A binder for this site on ATP23, a mitochondrial inner membrane protease from Naegleria, faces a mixed chemical problem. Aromatic side chains lie among lysines and an arginine on a surface of helices and loops, so the binder must cover hydrophobic rings while accommodating the charges beside them.

The target sequence is: MSHHIINKQDDATNKDSECWIESYFRACIENNTEKTTSIQCDEKVKEFYRTLISECGQKISLQIVECDNNARAYYQRRFNHEKQEEERSIIVCKNHVLEEKDLNEVLRHELVHAIDDSPKCSMLNFNLRNLHDRSCSEIRAAYWAECGSLLRPNTDPSKVHFQCVKHTAMQSVKLDHPFDLVQESVKRMMWKCYNSKVRLNTGD

The starting binder, a nanobody of 113 residues, is: QVQLQESGGGLVQPGGSLRLSCAASGTISNLDIMGWYRQAPGKERELVASIFDDDDTMYAESVEGRFTISRDNVKNTLYLQMNSLKPEDTAMYYCRDFLSGSWGQGTQVTVSS

In silico complex, binder last:
């Protein structure tokens, strides 16, 4: 079951009109066909979503909201007390995601977190509140997302890509943990999570 | 494409020392981000020591203080100095170019009395 919640604010005369992010979701994520749209879908977003749904068997809600913070998007797992079940969502902040390349980047990032937080696809007892597990997931996310433009087809990752991933992961993890612990954890986890089967848990 | 060849393994008594070498060849002339791994019979391959492009290093707890990783970028060679060897250090040792994911063929280290 998909919880696709669309918040359309400040347009009372056109409540049924669809924002461009909503159109992207329908064309590239929820409906895996591109024949009826001019939207050019990101291949990694499509791949990661299929992995999450088909291989991990994990339901995810894709939501579009206006955010009061500076985040562009985030993944969350919350307990729904009314339904007595866990719900998992990727929240896209439409007021901070202004163009398609930004959407591709944040969707890659949050889909990696969703895969890593999935019981059937997590190769370890991943707990994203745990420092090392969080570091590993941020490394895996930055590899494809923030640093993805540094990757070249059919070539090994560069030293620049390695440093981009390490730095980006440290900046993300330090939001929740003391920086000296973050530096040690990220450096250690680079050797496990950057260059092994953890790049994408698809059997590669 | 990077090709790696380890050497320097052998049989040594407990408390002894060995120096492993890993010679790199191919299209990459610098050994910027490298690691030494080992695999004992029936166990998974584990990281033993690593060196970053800024010469920062990291070691497994079981070898810290006894092993030293270093490199010579002129010779394109990575080294592992192993001191105070223990029977538990017995394993096949591999070097790895981290970015390419390339492995060497391995060199056997056997520590026995």
């Amino acid at each position: 079951m998909s919880h696709h919640i669309i918040n359309k604010q400040d347009d009372a005369t056109n409540k049924d009109s669809e924002c461009w992010i909503e159109s992207y979701f329908r064309a590239c994520i929820e409906n895996n066909t591109e024949k009826t749209t001019s939207i050019q879908c990101d291949e990694k977003v499509k791949e990661f979503y299929r992995t999450l749904i088909s291989e991990c068997g994990q339901k995810i809600s894709l939501q579009i909201v206006e955010c009061d913070n500076n985040a562009r998007a985030y993944y969350q797992r919350r307990f729904n007390h009314e339904k007595q079940e866990e719900e998992r969502s990727i929240i896209v902040c439409k007021n901070h995601v202004l163009e398609e390349k930004d959407l591709n980047e944040v969707l890659r990032h949050e889909l990696v977190h969703a895969i890593d937080d999935s019981p059937k696809c997590s190769m370890l007892n991943f707990n994203l509140r745990n420092l090392h597990d969080r570091s590993c997931s941020e490394i895996r996310a930055a590899y494809w997302a923030e640093c993805g433009s540094l990757l070249r087809p059919n070539t090994d990752p560069s030293k620049v890509h390695f440093q981009c991933v390490k730095h980006t992961a440290m900046q993300s993890v330090k939001l929740d943990h003391p920086f000296d612990l973050v530096q040690e954890s990220v450096k250690r986890m680079m050797w496990k999570c950057y260059n092994s089967k953890v790049r994408l848990n698809t059997g590669d | 494409q990077v090709q790696l060849q380890e050497s320097g393994g052998g049989l040594v008594q407990p408390g002894g020392s060995l120096r492993l070498s890993c010679a790199a060849s191919g299209t990459i002339s610098n050994l910027d981000i490298m690691g030494w791994y080992r695999q004992a019979p029936g166990k998974e391959r584990e990281l033993v020591a690593s060196i970053f492009d800024d010469d920062d290093t990291m070691y497994a707890e079981s070898v810290e203080g006894r092993f030293t990783i270093s490199r010579d970028n002129v010779k394109n060679t990575l080294y592992l100095q192993m001191n105070s060897l223990k029977p538990e250090d017995t394993a096949m040792y591999y070097c790895r170019d981290f970015l390419s994911g390339s492995w060497g063929q391995g060199t056997q280290v056997t520590v026995s009395s």

All structures and binding changes described here are computed predictions, not measurements. Numbering runs sequentially along each chain and follows no antibody scheme.

In the starting model, the binder's I33, F52 and F98 each touch the target's F162 and W191. Binder L47 and S50 also meet W191, and L99 covers the surface between target S158 and Y194. At the edges, binder D32 and D56 form salt bridges with target K159 and K187, respectively. This design is the first lead.

## Design 1: position 98

The mutation is F to L at position 98, in CDR3, and the variant is predicted to be a far better binder than the starting design. Leucine touches the same target rings as phenylalanine: F162, W191 and Y194. Elsewhere, binder S50 loses its hydrogen bond to target W191, and binder D53 its contact with target K159. The contacts do not explain the gain, although a smaller, nonplanar side chain may fit better among the rings. This design becomes the current lead.

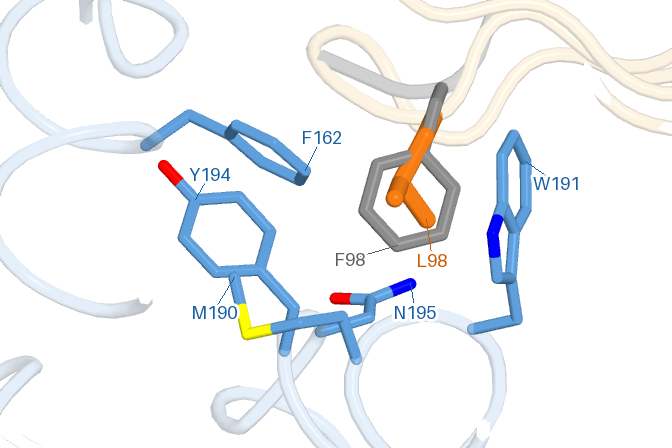
F to L at position 98, with the old side chain gray, the new one orange, and target residues including F162, W191 and Y194 blue. Only one of the repeated predictions is pictured each time, with dashes for its possible hydrogen bonds; the text goes by what most predictions agree on, which may be fewer bonds.

## Design 2: positions 100 and 101

If the binder takes on S to F at position 100 and G to R at position 101, its engagement will likely be severely impaired. These CDR3 residues originally graze target D156 and N195, respectively. With both enlarged, the binder cannot be placed reliably, and neither mutation can be blamed alone. Both are dropped.

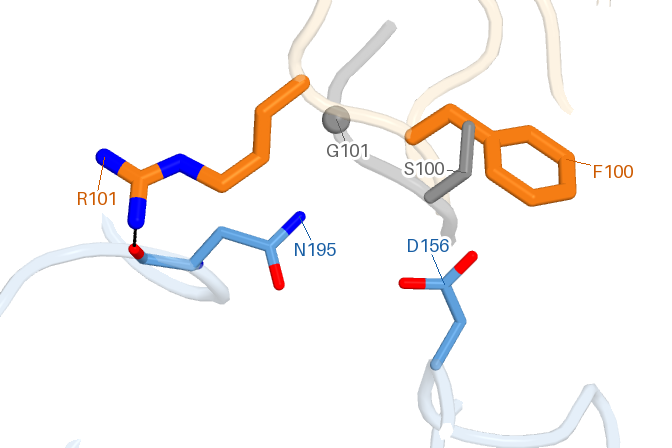
S to F at position 100 and G to R at position 101, with target D156 and N195.

## Design 3: positions 33 and 99

Introduced into the current lead, I to V at position 33 and L to V at position 99 produce a large predicted loss in binding. In CDR1, V33 still touches target F162 and W191. In CDR3, V99 keeps target S158 and F162 but no longer reaches K159 or Y194, making it the likelier cause. Binder F52 also leaves F162. New contacts, including a salt bridge from binder D53 to target K166, do not compensate, and the lead is unchanged.

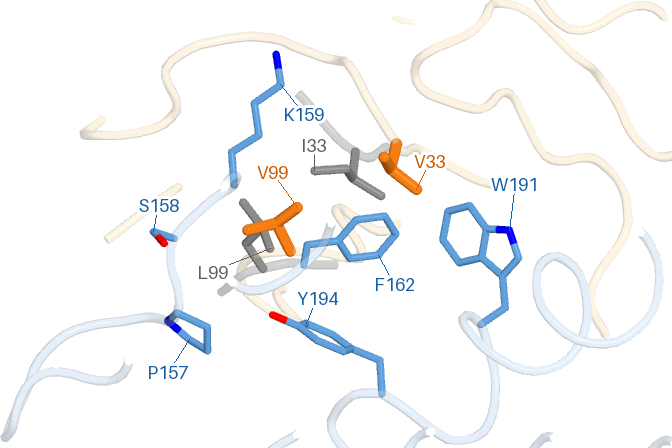
I to V at position 33 and L to V at position 99, with target K159, F162, W191 and Y194.

## Design 4: position 50

With S to H at position 50, the binder is expected to hold the target much less firmly. This CDR2 serine lies against target W191, where an imidazole ring may not have room. The variant has no dependable pose to confirm this, and serine stays.

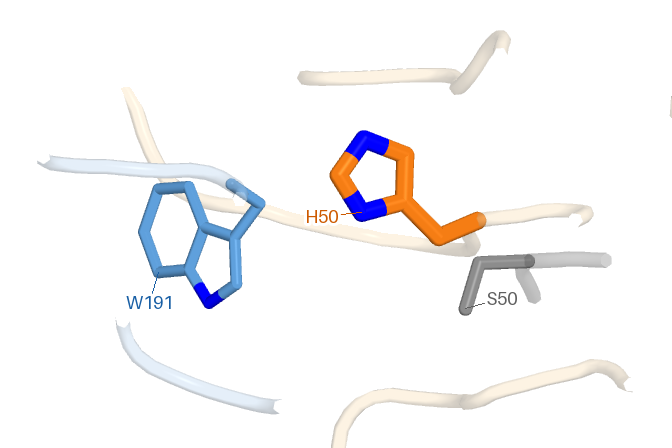
S to H at position 50, beside target W191.

## Design 5: position 100

The variant with S to D at position 100 is predicted to be a far worse binder than the current lead. Serine sits at the fringe of target D156, so aspartate could bring like charges together. This is an inference, since the new complex is uncertain. The mutation is discarded.

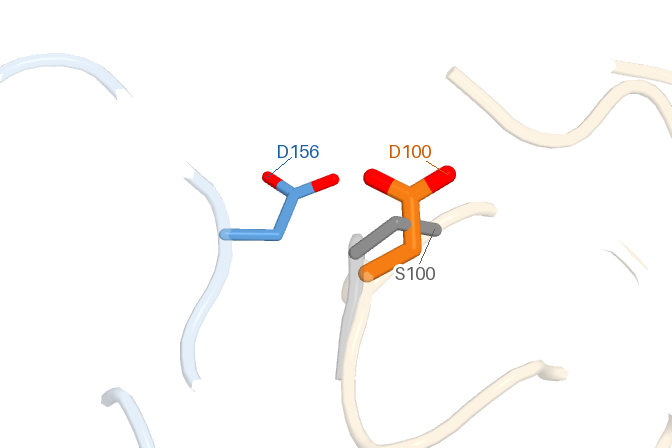
S to D at position 100, beside target D156.

## Design 6: position 99

If the binder takes on L to N at position 99, its engagement will likely be greatly weakened. Leucine rests on target S158, K159, F162 and Y194, whereas the asparagine variant finds no convincing position. The two side chains are similar in size, which suggests that a polar amide is a poor cover for these rings. Leucine stays.

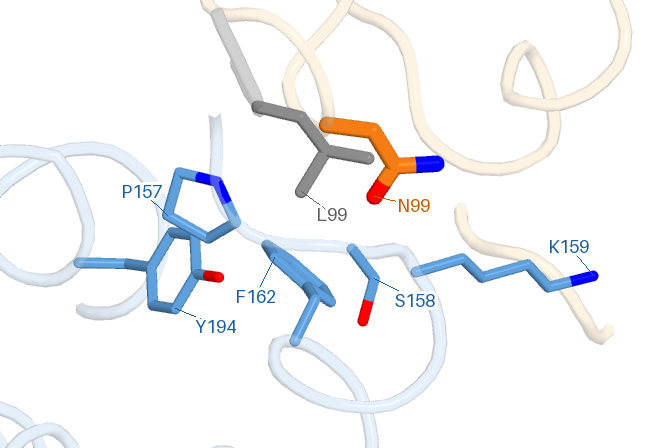
L to N at position 99, with target S158, K159, F162 and Y194.

## Design 7: position 56

Introduced into the current lead, D to R at position 56 produces a large computed loss in binding. The CDR2 aspartate pairs with target K187, and reversing its charge presumably turns attraction into repulsion. No reliable complex emerges, and aspartate is retained.

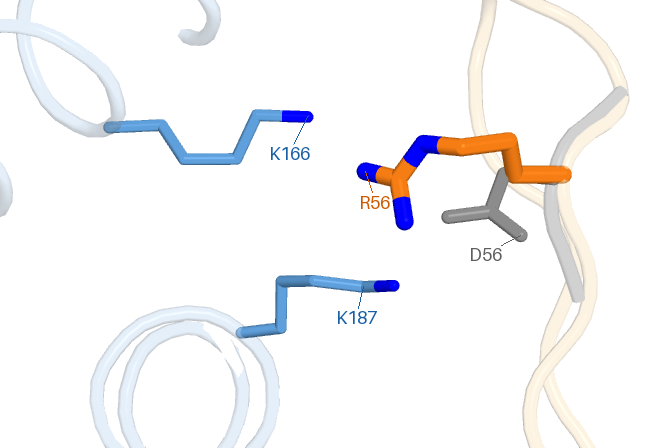
D to R at position 56, laid onto the earlier design's pose, with target K166 and K187.

## Design 8: position 35

With G to M at position 35, the binder is predicted to hold the target far less firmly. This CDR1 glycine only brushes target W191, but its lack of a side chain may leave space that the indole needs. The methionine variant cannot be docked with confidence and is set aside.

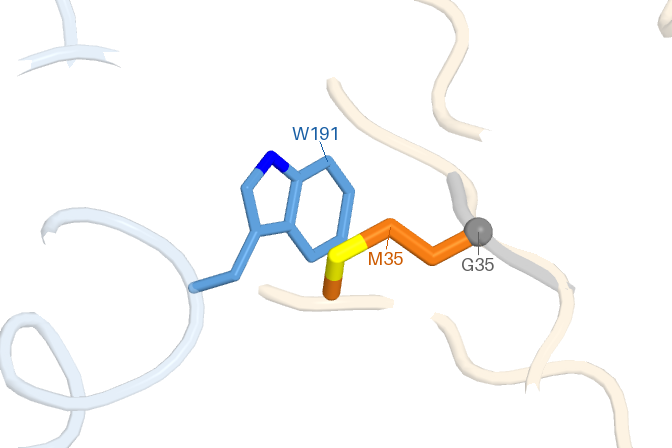
G to M at position 35, laid onto the earlier design's pose, with target W191.

## Design 9: position 98

The variant with L to V at position 98 is modelled as a much worse binder than the current lead. Leucine spans target F162, W191 and Y194, while the valine variant has no trustworthy pose. Smaller is therefore not always better here: valine may be too short, or branch too near the backbone. Leucine remains.

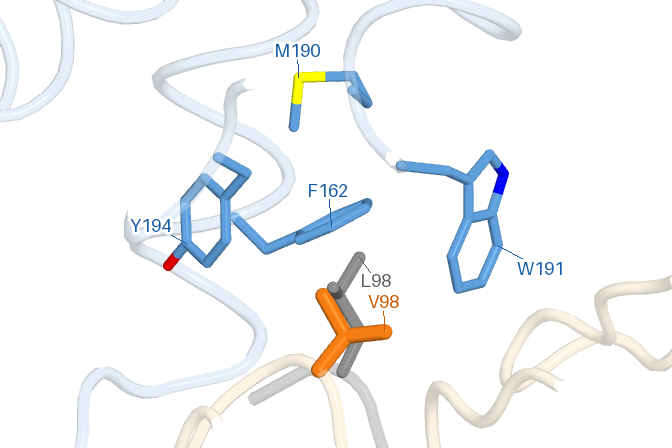
L to V at position 98, with target F162, M190, W191 and Y194.

## Design 10: position 100

If the binder takes on S to R at position 100, its engagement will likely be preserved. Arginine makes fuller contact with target D156 than serine does, but forms no salt bridge. Taken with design 5, this suggests that the position tolerates a long cation better than an acid. With no clear gain, the lead keeps serine.

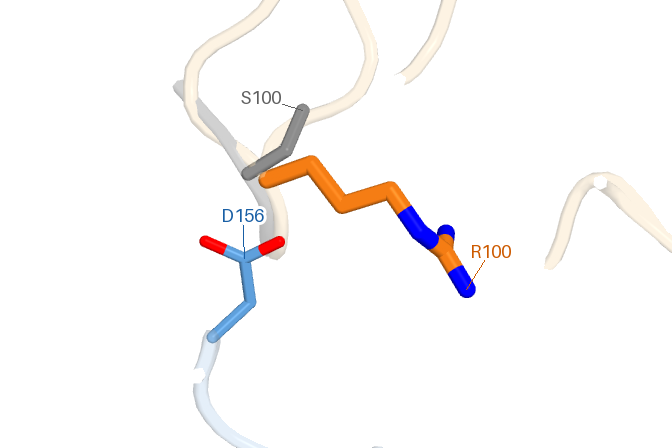
S to R at position 100, beside target D156.

## Design 11: positions 33 and 53

Introduced together, I to L at position 33 and D to E at position 53 produce a predicted gain in binding. Their own contacts are unchanged: L33 meets target F162 and W191, and E53, in CDR2, hydrogen bonds to target Q163. New hydrogen bonds appear elsewhere, from binder framework residue Y37 to the backbone of target W191, and from the backbone of binder L98 and L99 to target N195. The interface may have settled more closely, though neither mutation earns the credit alone. Both enter the current lead.

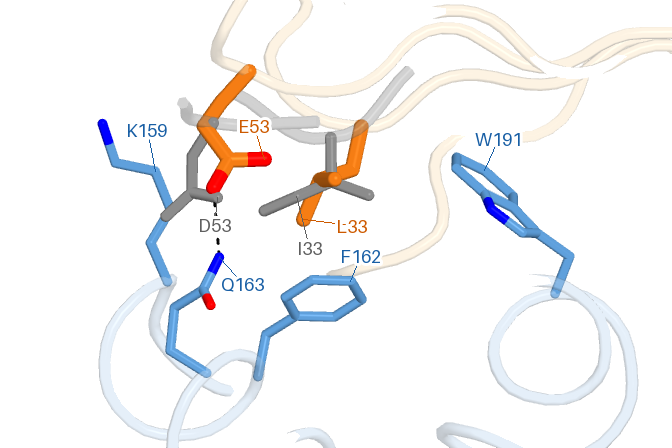
I to L at position 33 and D to E at position 53, with target K159, F162, Q163 and W191.

## Design 12: positions 53 and 98

With E to D at position 53 and L to F at position 98, the binder is expected to hold the target much less firmly. Both restored residues keep their partners, and D53 adds contact with target K159. However, the hydrogen bonds gained in design 11 vanish, and binder L99 leaves target Y194. In line with design 1, the larger ring may displace CDR3, although position 53 could contribute. The lead keeps E53 and L98.

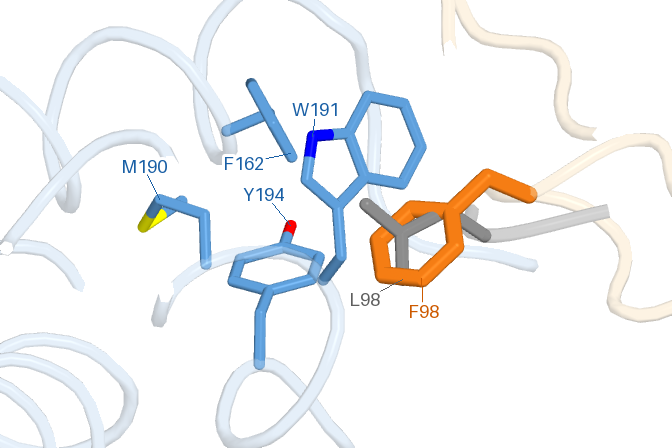
L to F at position 98, with target F162, M190, W191 and Y194.

## Design 13: position 50

The variant with S to G at position 50 is predicted to be a better binder than the current lead. In that lead, serine both touches and hydrogen bonds to target W191, which glycine scarcely reaches. In exchange, binder Y37 packs against W191, and the backbone of binder Y59 hydrogen bonds to target R188. Removing the side chain may let the surfaces approach, consistent with the histidine result in design 4. G50 is carried forward.

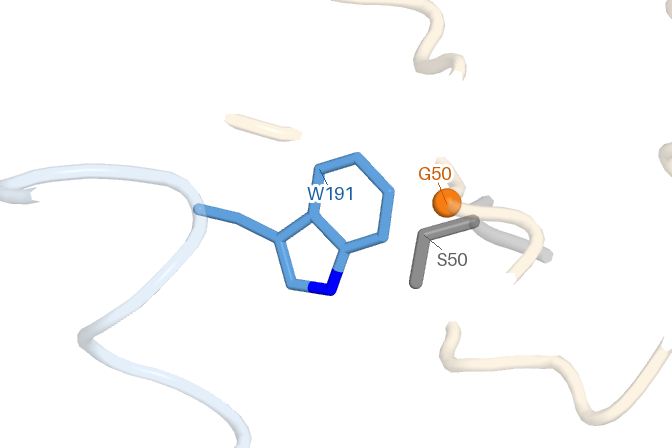
S to G at position 50, beside target W191.

## Design 14: positions 30 and 99

If the binder takes on N to Y at position 30 and L to M at position 99, its engagement will likely be impaired. Position 30, in CDR1, makes no persistent contact in either form. Methionine keeps target S158, F162 and Y194, trades K159 for P157, and makes a backbone hydrogen bond to N195. These contacts offer no clear reason for the loss. Neither mutation is kept.

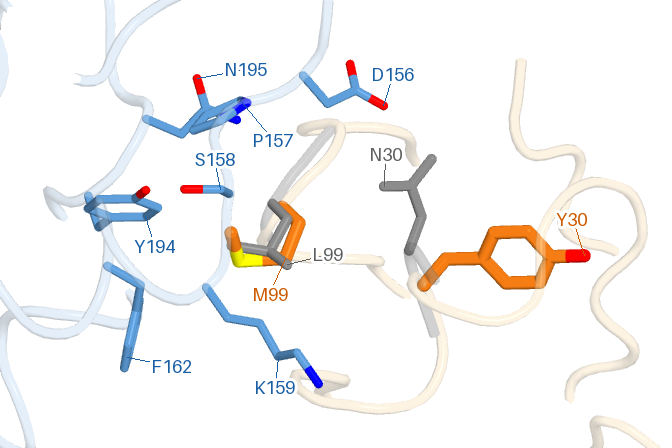
N to Y at position 30 and L to M at position 99, with target P157, K159, F162, Y194 and N195.

## Design 15: positions 50 and 98

Introduced into the current lead, G to R at position 50 and L to F at position 98 produce a large predicted loss in binding. Both positions adjoin target W191, and enlarging them leaves the binder without a credible placement. Crowding would fit the earlier results at each position, but their effects cannot be separated here. The lead stands.

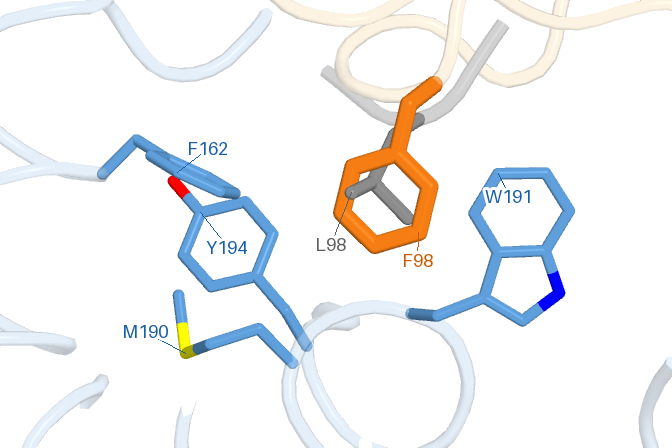
L to F at position 98, shown with target F162, W191 and Y194.

## Design 16: positions 33 and 51

With L to V at position 33 and I to V at position 51, the binder is predicted to hold the target more firmly. In the current lead, L33 touches only target F162, whereas V33 also meets W191. Position 51, in CDR2, remains marginal to W191. Binder E53 now lies against target F162 and Q163 and forms a salt bridge with K166. Meanwhile, binder D32 loses its salt bridge to target K159, and binder L99 leaves target S158.

Both mutations are carried forward, with their separate effects unknown. That V33 is acceptable here adds to the suspicion that V99 caused the loss in design 3.

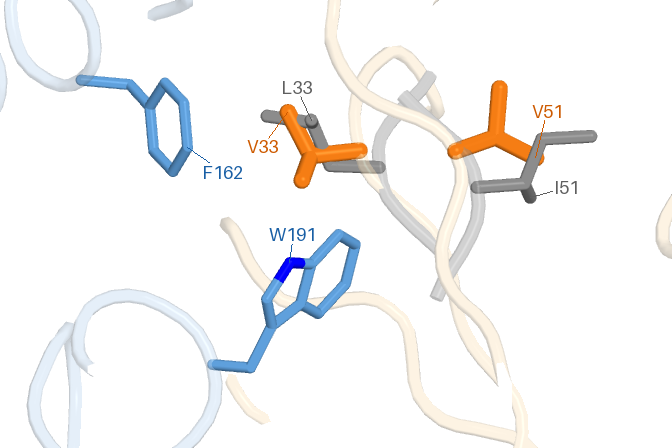
L to V at position 33 and I to V at position 51, with target F162 and W191.

## Design 17: positions 32 and 101

The variant with D to K at position 32 and G to R at position 101 is modelled as a far worse binder than the current lead. In CDR1, aspartate touches target K159, but lysine finds no lasting partner, perhaps through charge repulsion. R101 exchanges glycine's faint contact with target N195 for a hydrogen bond to target Y143. Binder E53 also loses the packing and salt bridge gained in design 16. Either mutation could be responsible, and both are dropped.

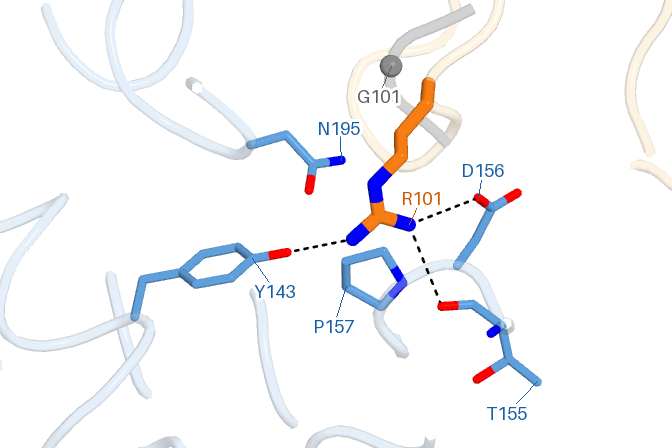
G to R at position 101, with target Y143, D156 and N195.

## Design 18: positions 53 and 99

If the binder takes on E to K at position 53 and L to N at position 99, its engagement will likely be severely impaired. The first puts a positive charge where glutamate pairs with target K166. The second replaces the hydrophobic cover on target F162 and Y194, a change already unfavorable alone in design 6. The complex is too uncertain to show what the charge reversal adds, and the lead is unchanged.

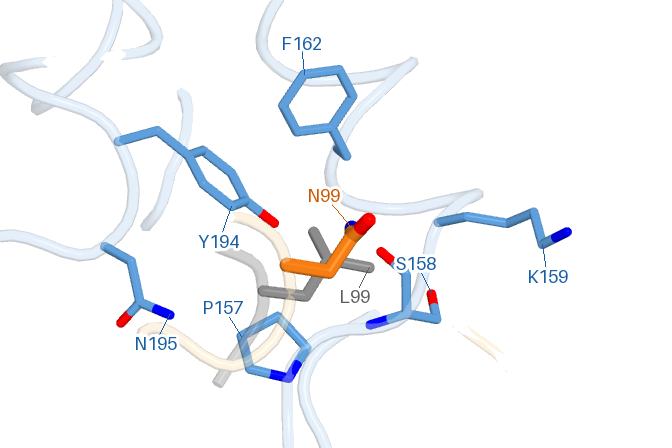
L to N at position 99, with target F162, Y194 and N195.

## What the target asks of a binder

The best overall is design 16, which has a confidently modelled interface and is predicted to bind far better than the start. It differs from the start by V33, G50, V51, E53 and L98.

Its sequence is: QVQLQESGGGLVQPGGSLRLSCAASGTISNLDVMGWYRQAPGKERELVAGVFEDDDTMYAESVEGRFTISRDNVKNTLYLQMNSLKPEDTAMYYCRDLLSGSWGQGTQVTVSS

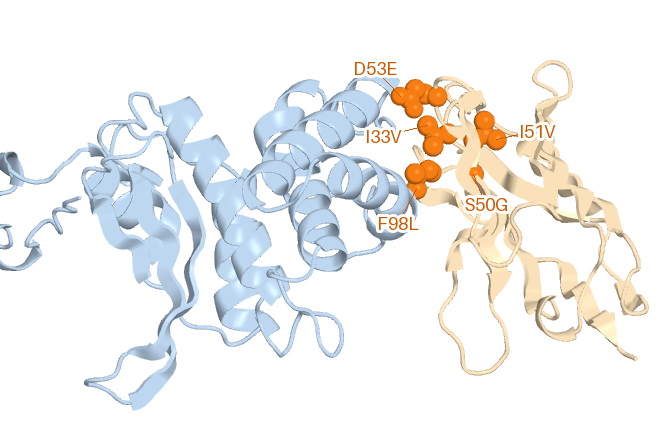
The final complex, with the target pale blue, the binder pale orange, and side chains that differ from the start as orange spheres.

The predictions favor a closely fitted hydrophobic cover for the target's F162, W191 and Y194. Leucine is the best residue tried at binder positions 98 and 99, supported by an aliphatic residue at 33 and by Y37, L47 and F52. Glycine is favored at binder positions 35 and 50, probably because it leaves room for W191. Hydrogen bonds from binder Y37, R96 and the CDR3 backbone anchor this patch at target W191 and N195.

Around the rings, the predictions favor acids facing the target's lysines: binder D32 by K159, E53 by K166 and D56 by K187. They disfavor an acid at binder position 100, next to target D156, and a positive charge at 56, with less certain evidence from paired mutations against one at 32 or 53. Within the core, they argue against bulk at 35 and 50, phenylalanine or valine at 98, and a polar or shortened side chain at 99.